Client: The target is the SOS cell division inhibitor from an unclassified Marinobacter, with this sequence: MLSPQELLDTVDRLLADLSGALGEGNWERLGTLNADIKPSVGPMMTAMESGALSVADVQLRLEELQQLVGAIEESAQRARKETQDALNSVNRNRDVARAYQNISSVCLK

The starting minibinder is: SPYISFEYMLKLIEKAEKSDDDSDVLLVYLAIEFQDESAYSKEEWIEIFNKFEKVLKKKIKETGDEKLKKILKKVKKKKKKVQ

Predicted starting complex, target first:
Amino acid sequence: MLSPQELLDTVDRLLADLSGALGEGNWERLGTLNADIKPSVGPMMTAMESGALSVADVQLRLEELQQLVGAIEESAQRARKETQDALNSVNRNRDVARAYQNISSVCLK
Amino acid sequence: SPYISFEYMLKLIEKAEKSDDDSDVLLVYLAIEFQDESAYSKEEWIEIFNKFEKVLKKKIKETGDEKLKKILKKVKKKKKKVQ
């Protein structure tokens, strides 16, 4: 069982990784990291209910995550459009579409 | 089992209703997003959505905040899927 600080560190590391992958335009890695969001955030929220983590500490991370996922979704939409325009010679649309679908499953749909 | 209990979700909604800080409203929405559909019964989900909708409508009336309107739209969509 992770300590309260380890739960926060796990989410902070995920946020940094998402931000880094977004900055690099690494859509495959963004899709992989998306699968880590719920397993990282869920236990942090359980610790909020038990009182092991303050509401403020959890709110800060959830708000940062929401803003970052929004930025990723906007960037994915632009990348998908650009790749679709060049579609006929390469299967690059597959990678962008997969990343977009994974991100959309976690975002505020 | 859910990451947070049904009772705690209702407490978060109550806190958001009494708060002037929209971050408390956003916390409720994000808490909902991280629960599996099976986390609560159909009846429990409907109560969550109805209570949260009331809070959102009240705050939108008071502030006109466009971000809250977007959240309300998503909550209505989720409630329709449960019904």

Consultant: All the structures and binding effects we discuss are computed, not measured.

Client: What does Leu27Phe do in the binder's second helix?

Consultant: Predicted binding is essentially unchanged. Leu27 lies against the target's Met48 and Gln59, and phenylalanine also reaches Val58 and Leu62. Contacts slip elsewhere, including the salt bridge from binder Asp36 to target Lys38, perhaps offsetting the gain. The starting design remains the baseline.

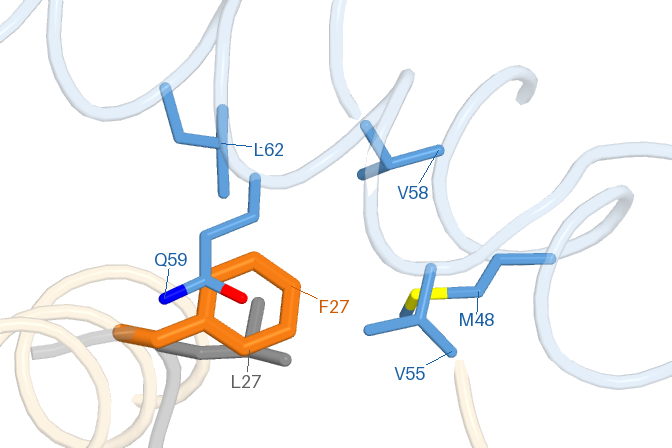
Leu27Phe near target Met48, Gln59 and Leu62, with the old side chain gray, the new one orange and target residues blue. Each close-up shows one of several predicted models, with close polar atoms joined by dashes; the text goes by what most predictions agree on, which may be fewer bonds.

Client: And Tyr8Arg, in the first helix?

Consultant: It is predicted to bind far more weakly. Tyr8 rests on the target's Met48 and Glu49, whereas the arginine variant has no reliable placement. A possible charge pair with Glu49 apparently cannot substitute for the ring.

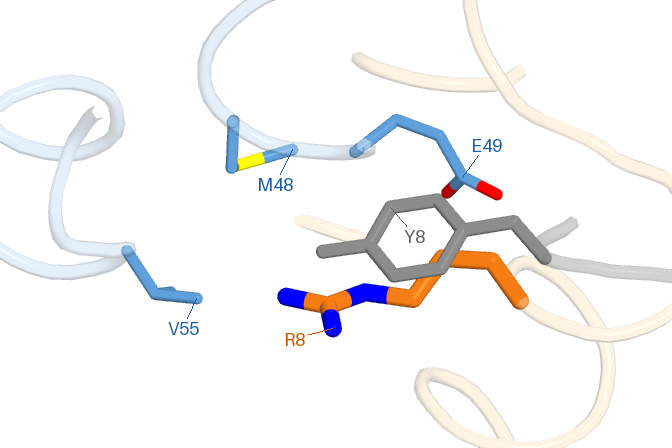
Tyr8Arg beside target Met48, Glu49 and Val55.

Client: What about Ile4Arg, in the N-terminal loop?

Consultant: That comes out far behind in the prediction. Ile4 packs against the target's Met45 and Glu49; with arginine, the model cannot settle on a binding arrangement. A long, charged side chain probably covers the methionine poorly.

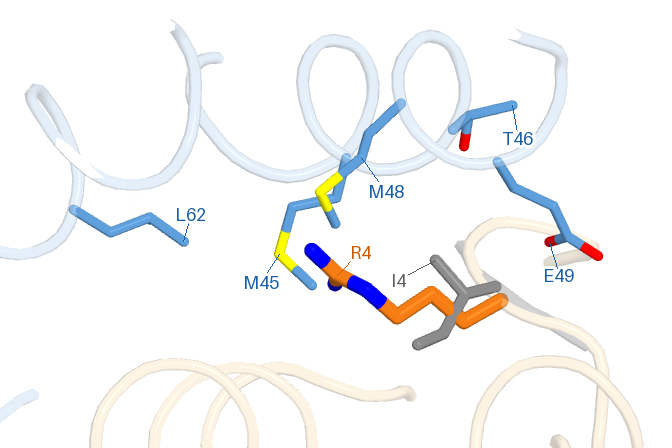
Ile4Arg laid onto the baseline's pose, near target Met45 and Glu49.

Client: How does Leu27Asp fare?

Consultant: It is predicted to diminish binding sharply. Leucine's packing on target Met48 and Gln59 gives way to an uncertain complex. Burying a carboxylate in these largely nonpolar surroundings is likely to be costly.

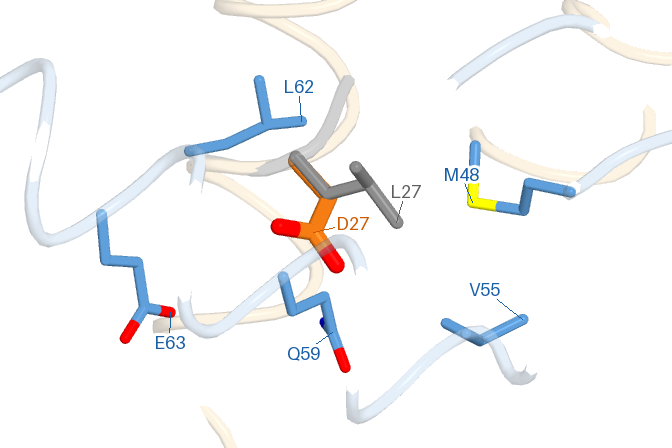
Leu27Asp laid onto the baseline's pose, near target Met48, Gln59 and Glu63.

Client: And Leu27Ala?

Consultant: This is predicted to bind much more weakly. Alanine loses the target's Met48 and only grazes Gln59, while binder Phe34 leaves target Met45. Even without a charge, a methyl group seems too small for this space.

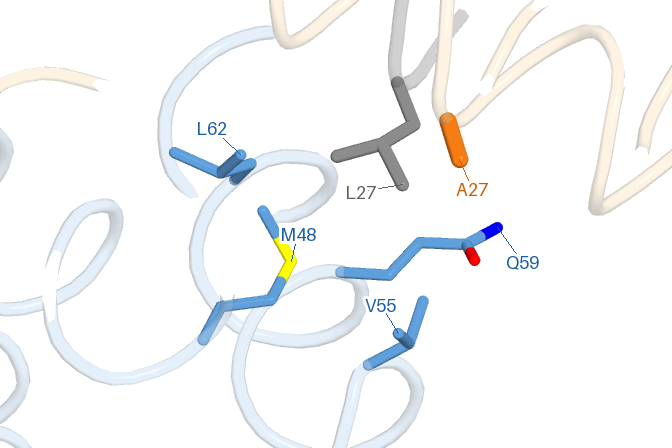
Leu27Ala with target Met48, Val55, Gln59 and Leu62.

Client: What happens with Phe34Ala, at the end of the second helix?

Consultant: The prediction puts it far behind. Phe34 nestles among the target's Ile37, Lys38, Val41, Met45, Leu62 and Leu65. Alanine presumably leaves that mostly hydrophobic pocket empty, and no dependable pose emerges.

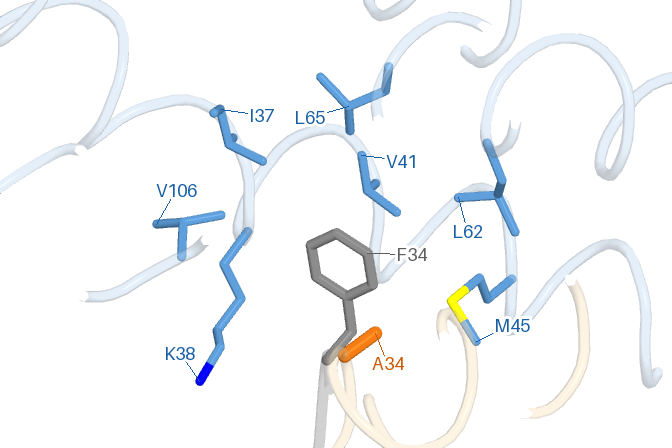
Phe34Ala laid onto the baseline's pose, among target Ile37, Val41, Met45, Leu62 and Leu65.

Client: How about Ala31Tyr, in the same helix?

Consultant: A large drop in binding is predicted. Ala31 only brushes the target's Met45, while tyrosine presses on Met45, Met48 and Leu62, and binder Asp36 loses its salt bridge. The added contacts don't explain the drop, though the ring may crowd a close fit.

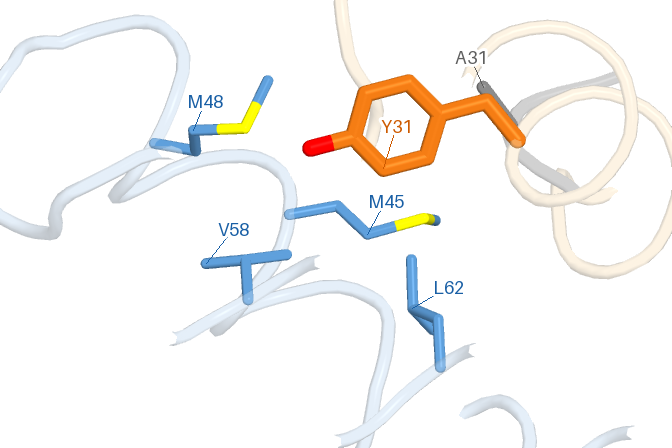
Ala31Tyr against target Met45, Met48 and Leu62.

Client: What does the Tyr8Phe trial show?

Consultant: It comes out level in the prediction. Phenylalanine keeps tyrosine's contacts with target Met48 and Glu49, suggesting that the ring matters and the hydroxyl is dispensable. The baseline keeps tyrosine.

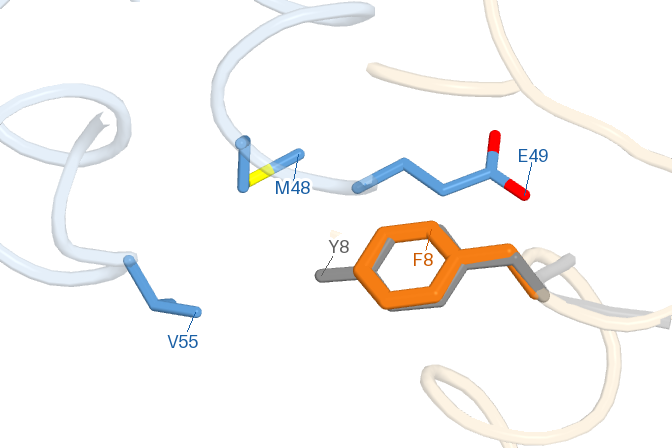
Tyr8Phe beside target Met48 and Glu49.

Client: And Leu12Phe, further along the first helix?

Consultant: Predicted binding stays about the same. Leu12 has no consistent target contact, and phenylalanine reaches Met48. However, binder Phe34 gives up the target's Val41 and Met45 while gaining Gln66, so the packing seems merely redistributed. The replacement is not kept.

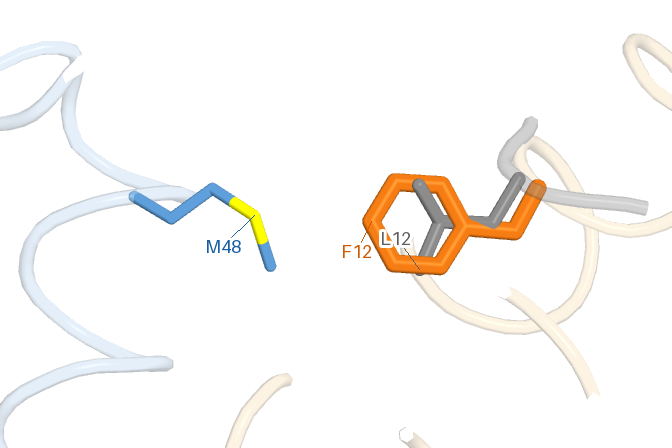
Leu12Phe near target Met48.

Client: What about Ile4Glu?

Consultant: It is predicted to diminish binding greatly. Isoleucine's fit against target Met45 and Glu49 is replaced by no trustworthy pose. Glutamate might repel Glu49, but since arginine also fares badly, lost hydrophobic packing is the likelier shared cause.

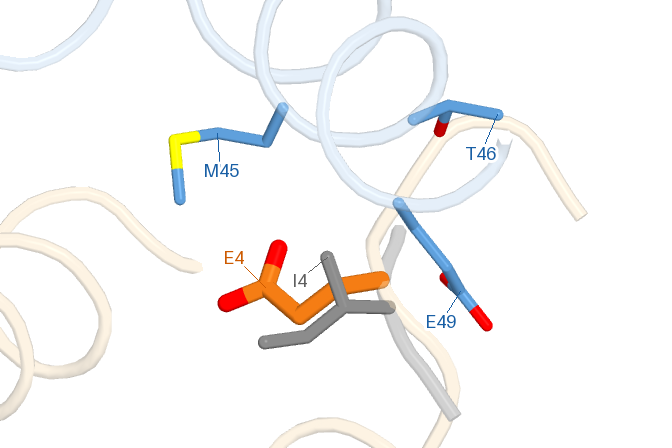
Ile4Glu near target Met45, Thr46 and Glu49.

Client: How does Leu27Val compare?

Consultant: The prediction rates it about even, so leucine stays. Valine keeps the target's Gln59 and trades Met48 for Leu62, while binder Tyr29 and Glu33 gain hydrogen bonds to target Ser105. A smaller branched side chain appears to fill enough of the space.

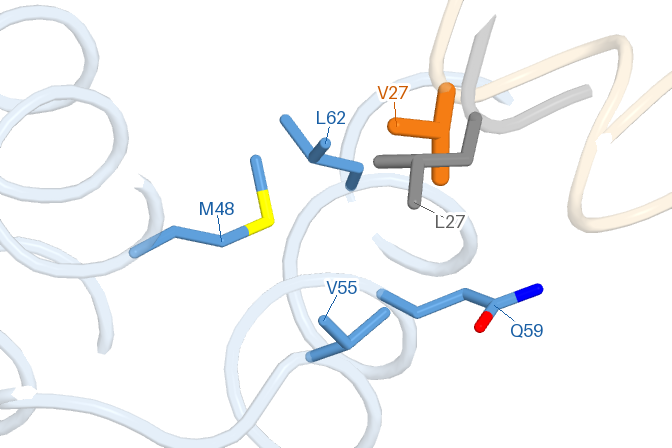
Leu27Val with target Met48, Gln59 and Leu62.

Client: And Ser23Arg, near the start of the second helix?

Consultant: That is predicted to bind more tightly, and it becomes the baseline. Arginine retains serine's backbone hydrogen bond to target Gln59, packs against that residue and forms a salt bridge with Glu63. This charge pairing plausibly outweighs the loss of binder Asp36's bridge to target Lys38.

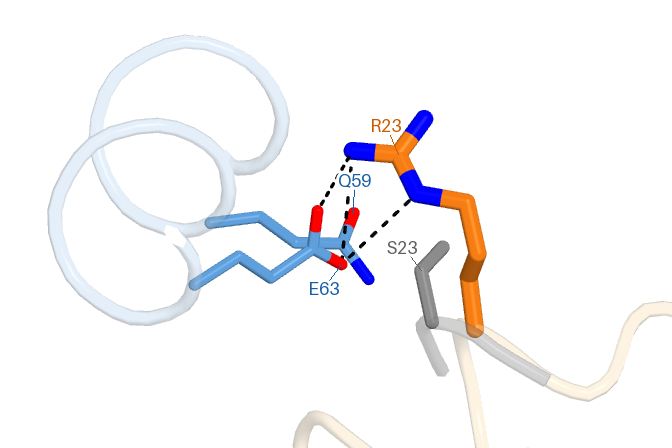
Ser23Arg beside target Gln59 and Glu63.

Client: With Arg23 in place, what does Leu27Tyr do?

Consultant: It comes out behind in the prediction. Tyrosine touches the target's Gln59, as leucine does, but binder Arg23 loses its hydrogen bond and packing there, and binder Leu26 leaves target Glu63. Phenylalanine is tolerated in the starting design, so the hydroxyl or the neighboring arginine may be the difficulty, rather than the ring alone.

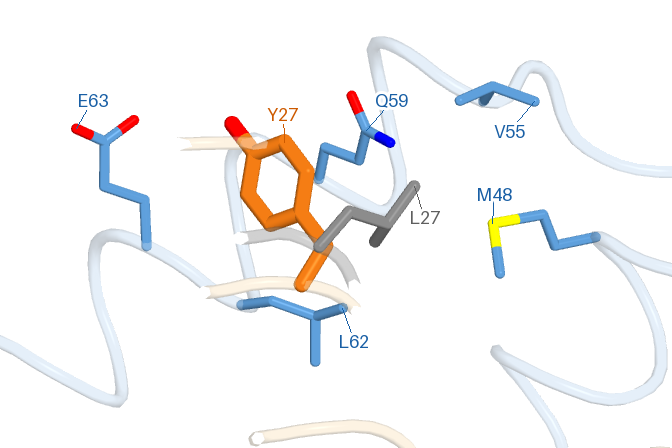
Leu27Tyr near target Met48, Gln59, Leu62 and Glu63.

Client: What about Leu30Val, a turn further along?

Consultant: Weaker binding is predicted. In the baseline, Leu30 spans the target's Leu62, Glu63 and Gln66, whereas valine reaches only Leu62. Binder Phe34 also loses Leu62, so leucine's extra length probably supports the packing along this helix.

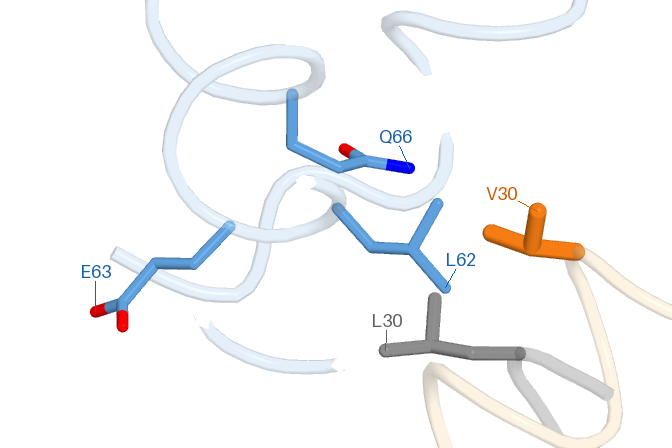
Leu30Val facing target Leu62, Glu63 and Gln66.

Client: And Leu27Ala on the Arg23 baseline?

Consultant: It is predicted to bind far more weakly. Leucine rests on target Gln59, but with alanine the binder's position is uncertain. Arg23 apparently cannot compensate for the missing bulk.

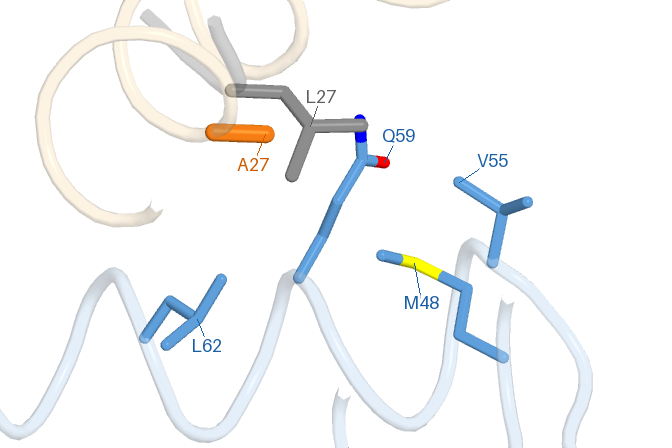
Leu27Ala with target Met48, Val55, Gln59 and Leu62.

Client: How does Phe34Gln fare?

Consultant: Predicted binding hardly changes. Glutamine keeps the target's Val41 and Met45 but loses Ile37, Leu62 and Leu65, while binder Asp36 regains its salt bridge to target Lys38. Given the alanine result, partly filling the pocket may be enough, even without a ring. The baseline retains Phe34.

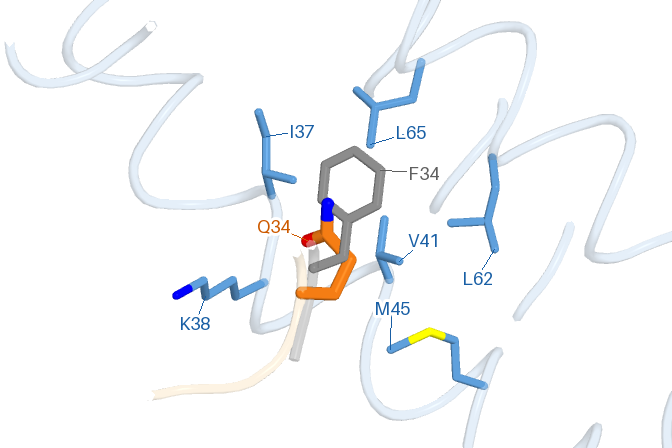
Phe34Gln among target Ile37, Val41, Met45, Leu62 and Leu65.

Client: What does Tyr3Gly do in the N-terminal loop?

Consultant: It is predicted to boost binding and is carried forward. In the baseline, Tyr3 holds the target's Thr46 through a backbone hydrogen bond, which glycine preserves. Binder Phe34 gains target Gln66 and binder Gln35 takes over its contact with Met45, while binder Tyr8 leaves target Met48. These shifts don't clearly explain the gain; glycine's flexibility may let the loop settle more comfortably.

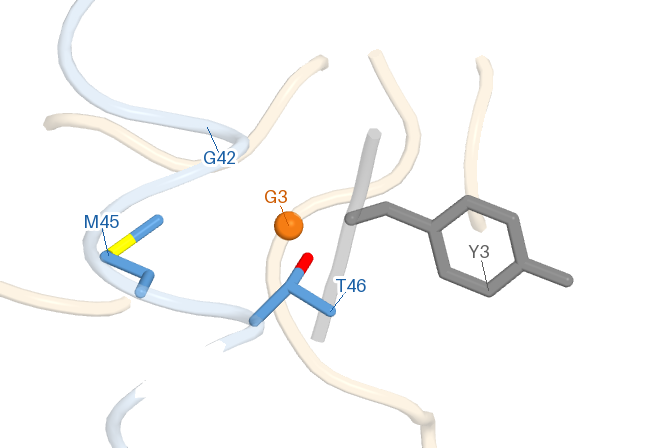
Tyr3Gly near target Gly42, Met45 and Thr46.

Client: Which design is best overall?

Consultant: Tyr3Gly/Ser23Arg comes out far ahead of the starting design in the prediction, with a confidently modelled interface. Its sequence is: SPGISFEYMLKLIEKAEKSDDDRDVLLVYLAIEFQDESAYSKEEWIEIFNKFEKVLKKKIKETGDEKLKKILKKVKKKKKKVQ

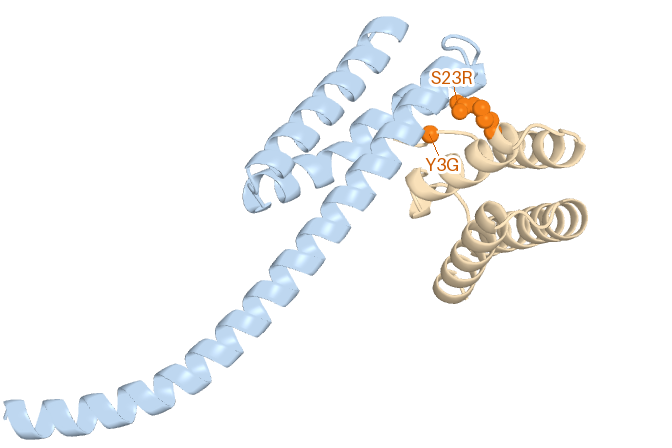
The final complex, with the target pale blue, the binder pale orange and the replaced positions, Tyr3Gly/Ser23Arg, as orange spheres.

Client: So what does this target want from a binder?

Consultant: The predictions favor well-fitted, mostly nonpolar side chains along its helical face, with polar contacts at the edges. On the binder's second helix, that means leucine or a similar hydrophobe at 27 against target Gln59, leucine at 30 across target Leu62, Glu63 and Gln66, and phenylalanine or glutamine at 34 by target Val41. Arginine at 23 adds a salt bridge to target Glu63.

Near the binder's N-terminus, they favor isoleucine at 4 on target Met45 and an aromatic ring at 8 by target Glu49. Glycine suits position 3, whose backbone bonds to target Thr46, and binder Ser5 keeps its hydrogen bonds to Glu49.

They disfavor charges at binder position 4, arginine at 8, aspartate or tyrosine at 27, alanine at 27 or 34, shortening Leu30 to valine, and tyrosine in place of the small Ala31. Extra contact alone does not reliably improve predicted binding.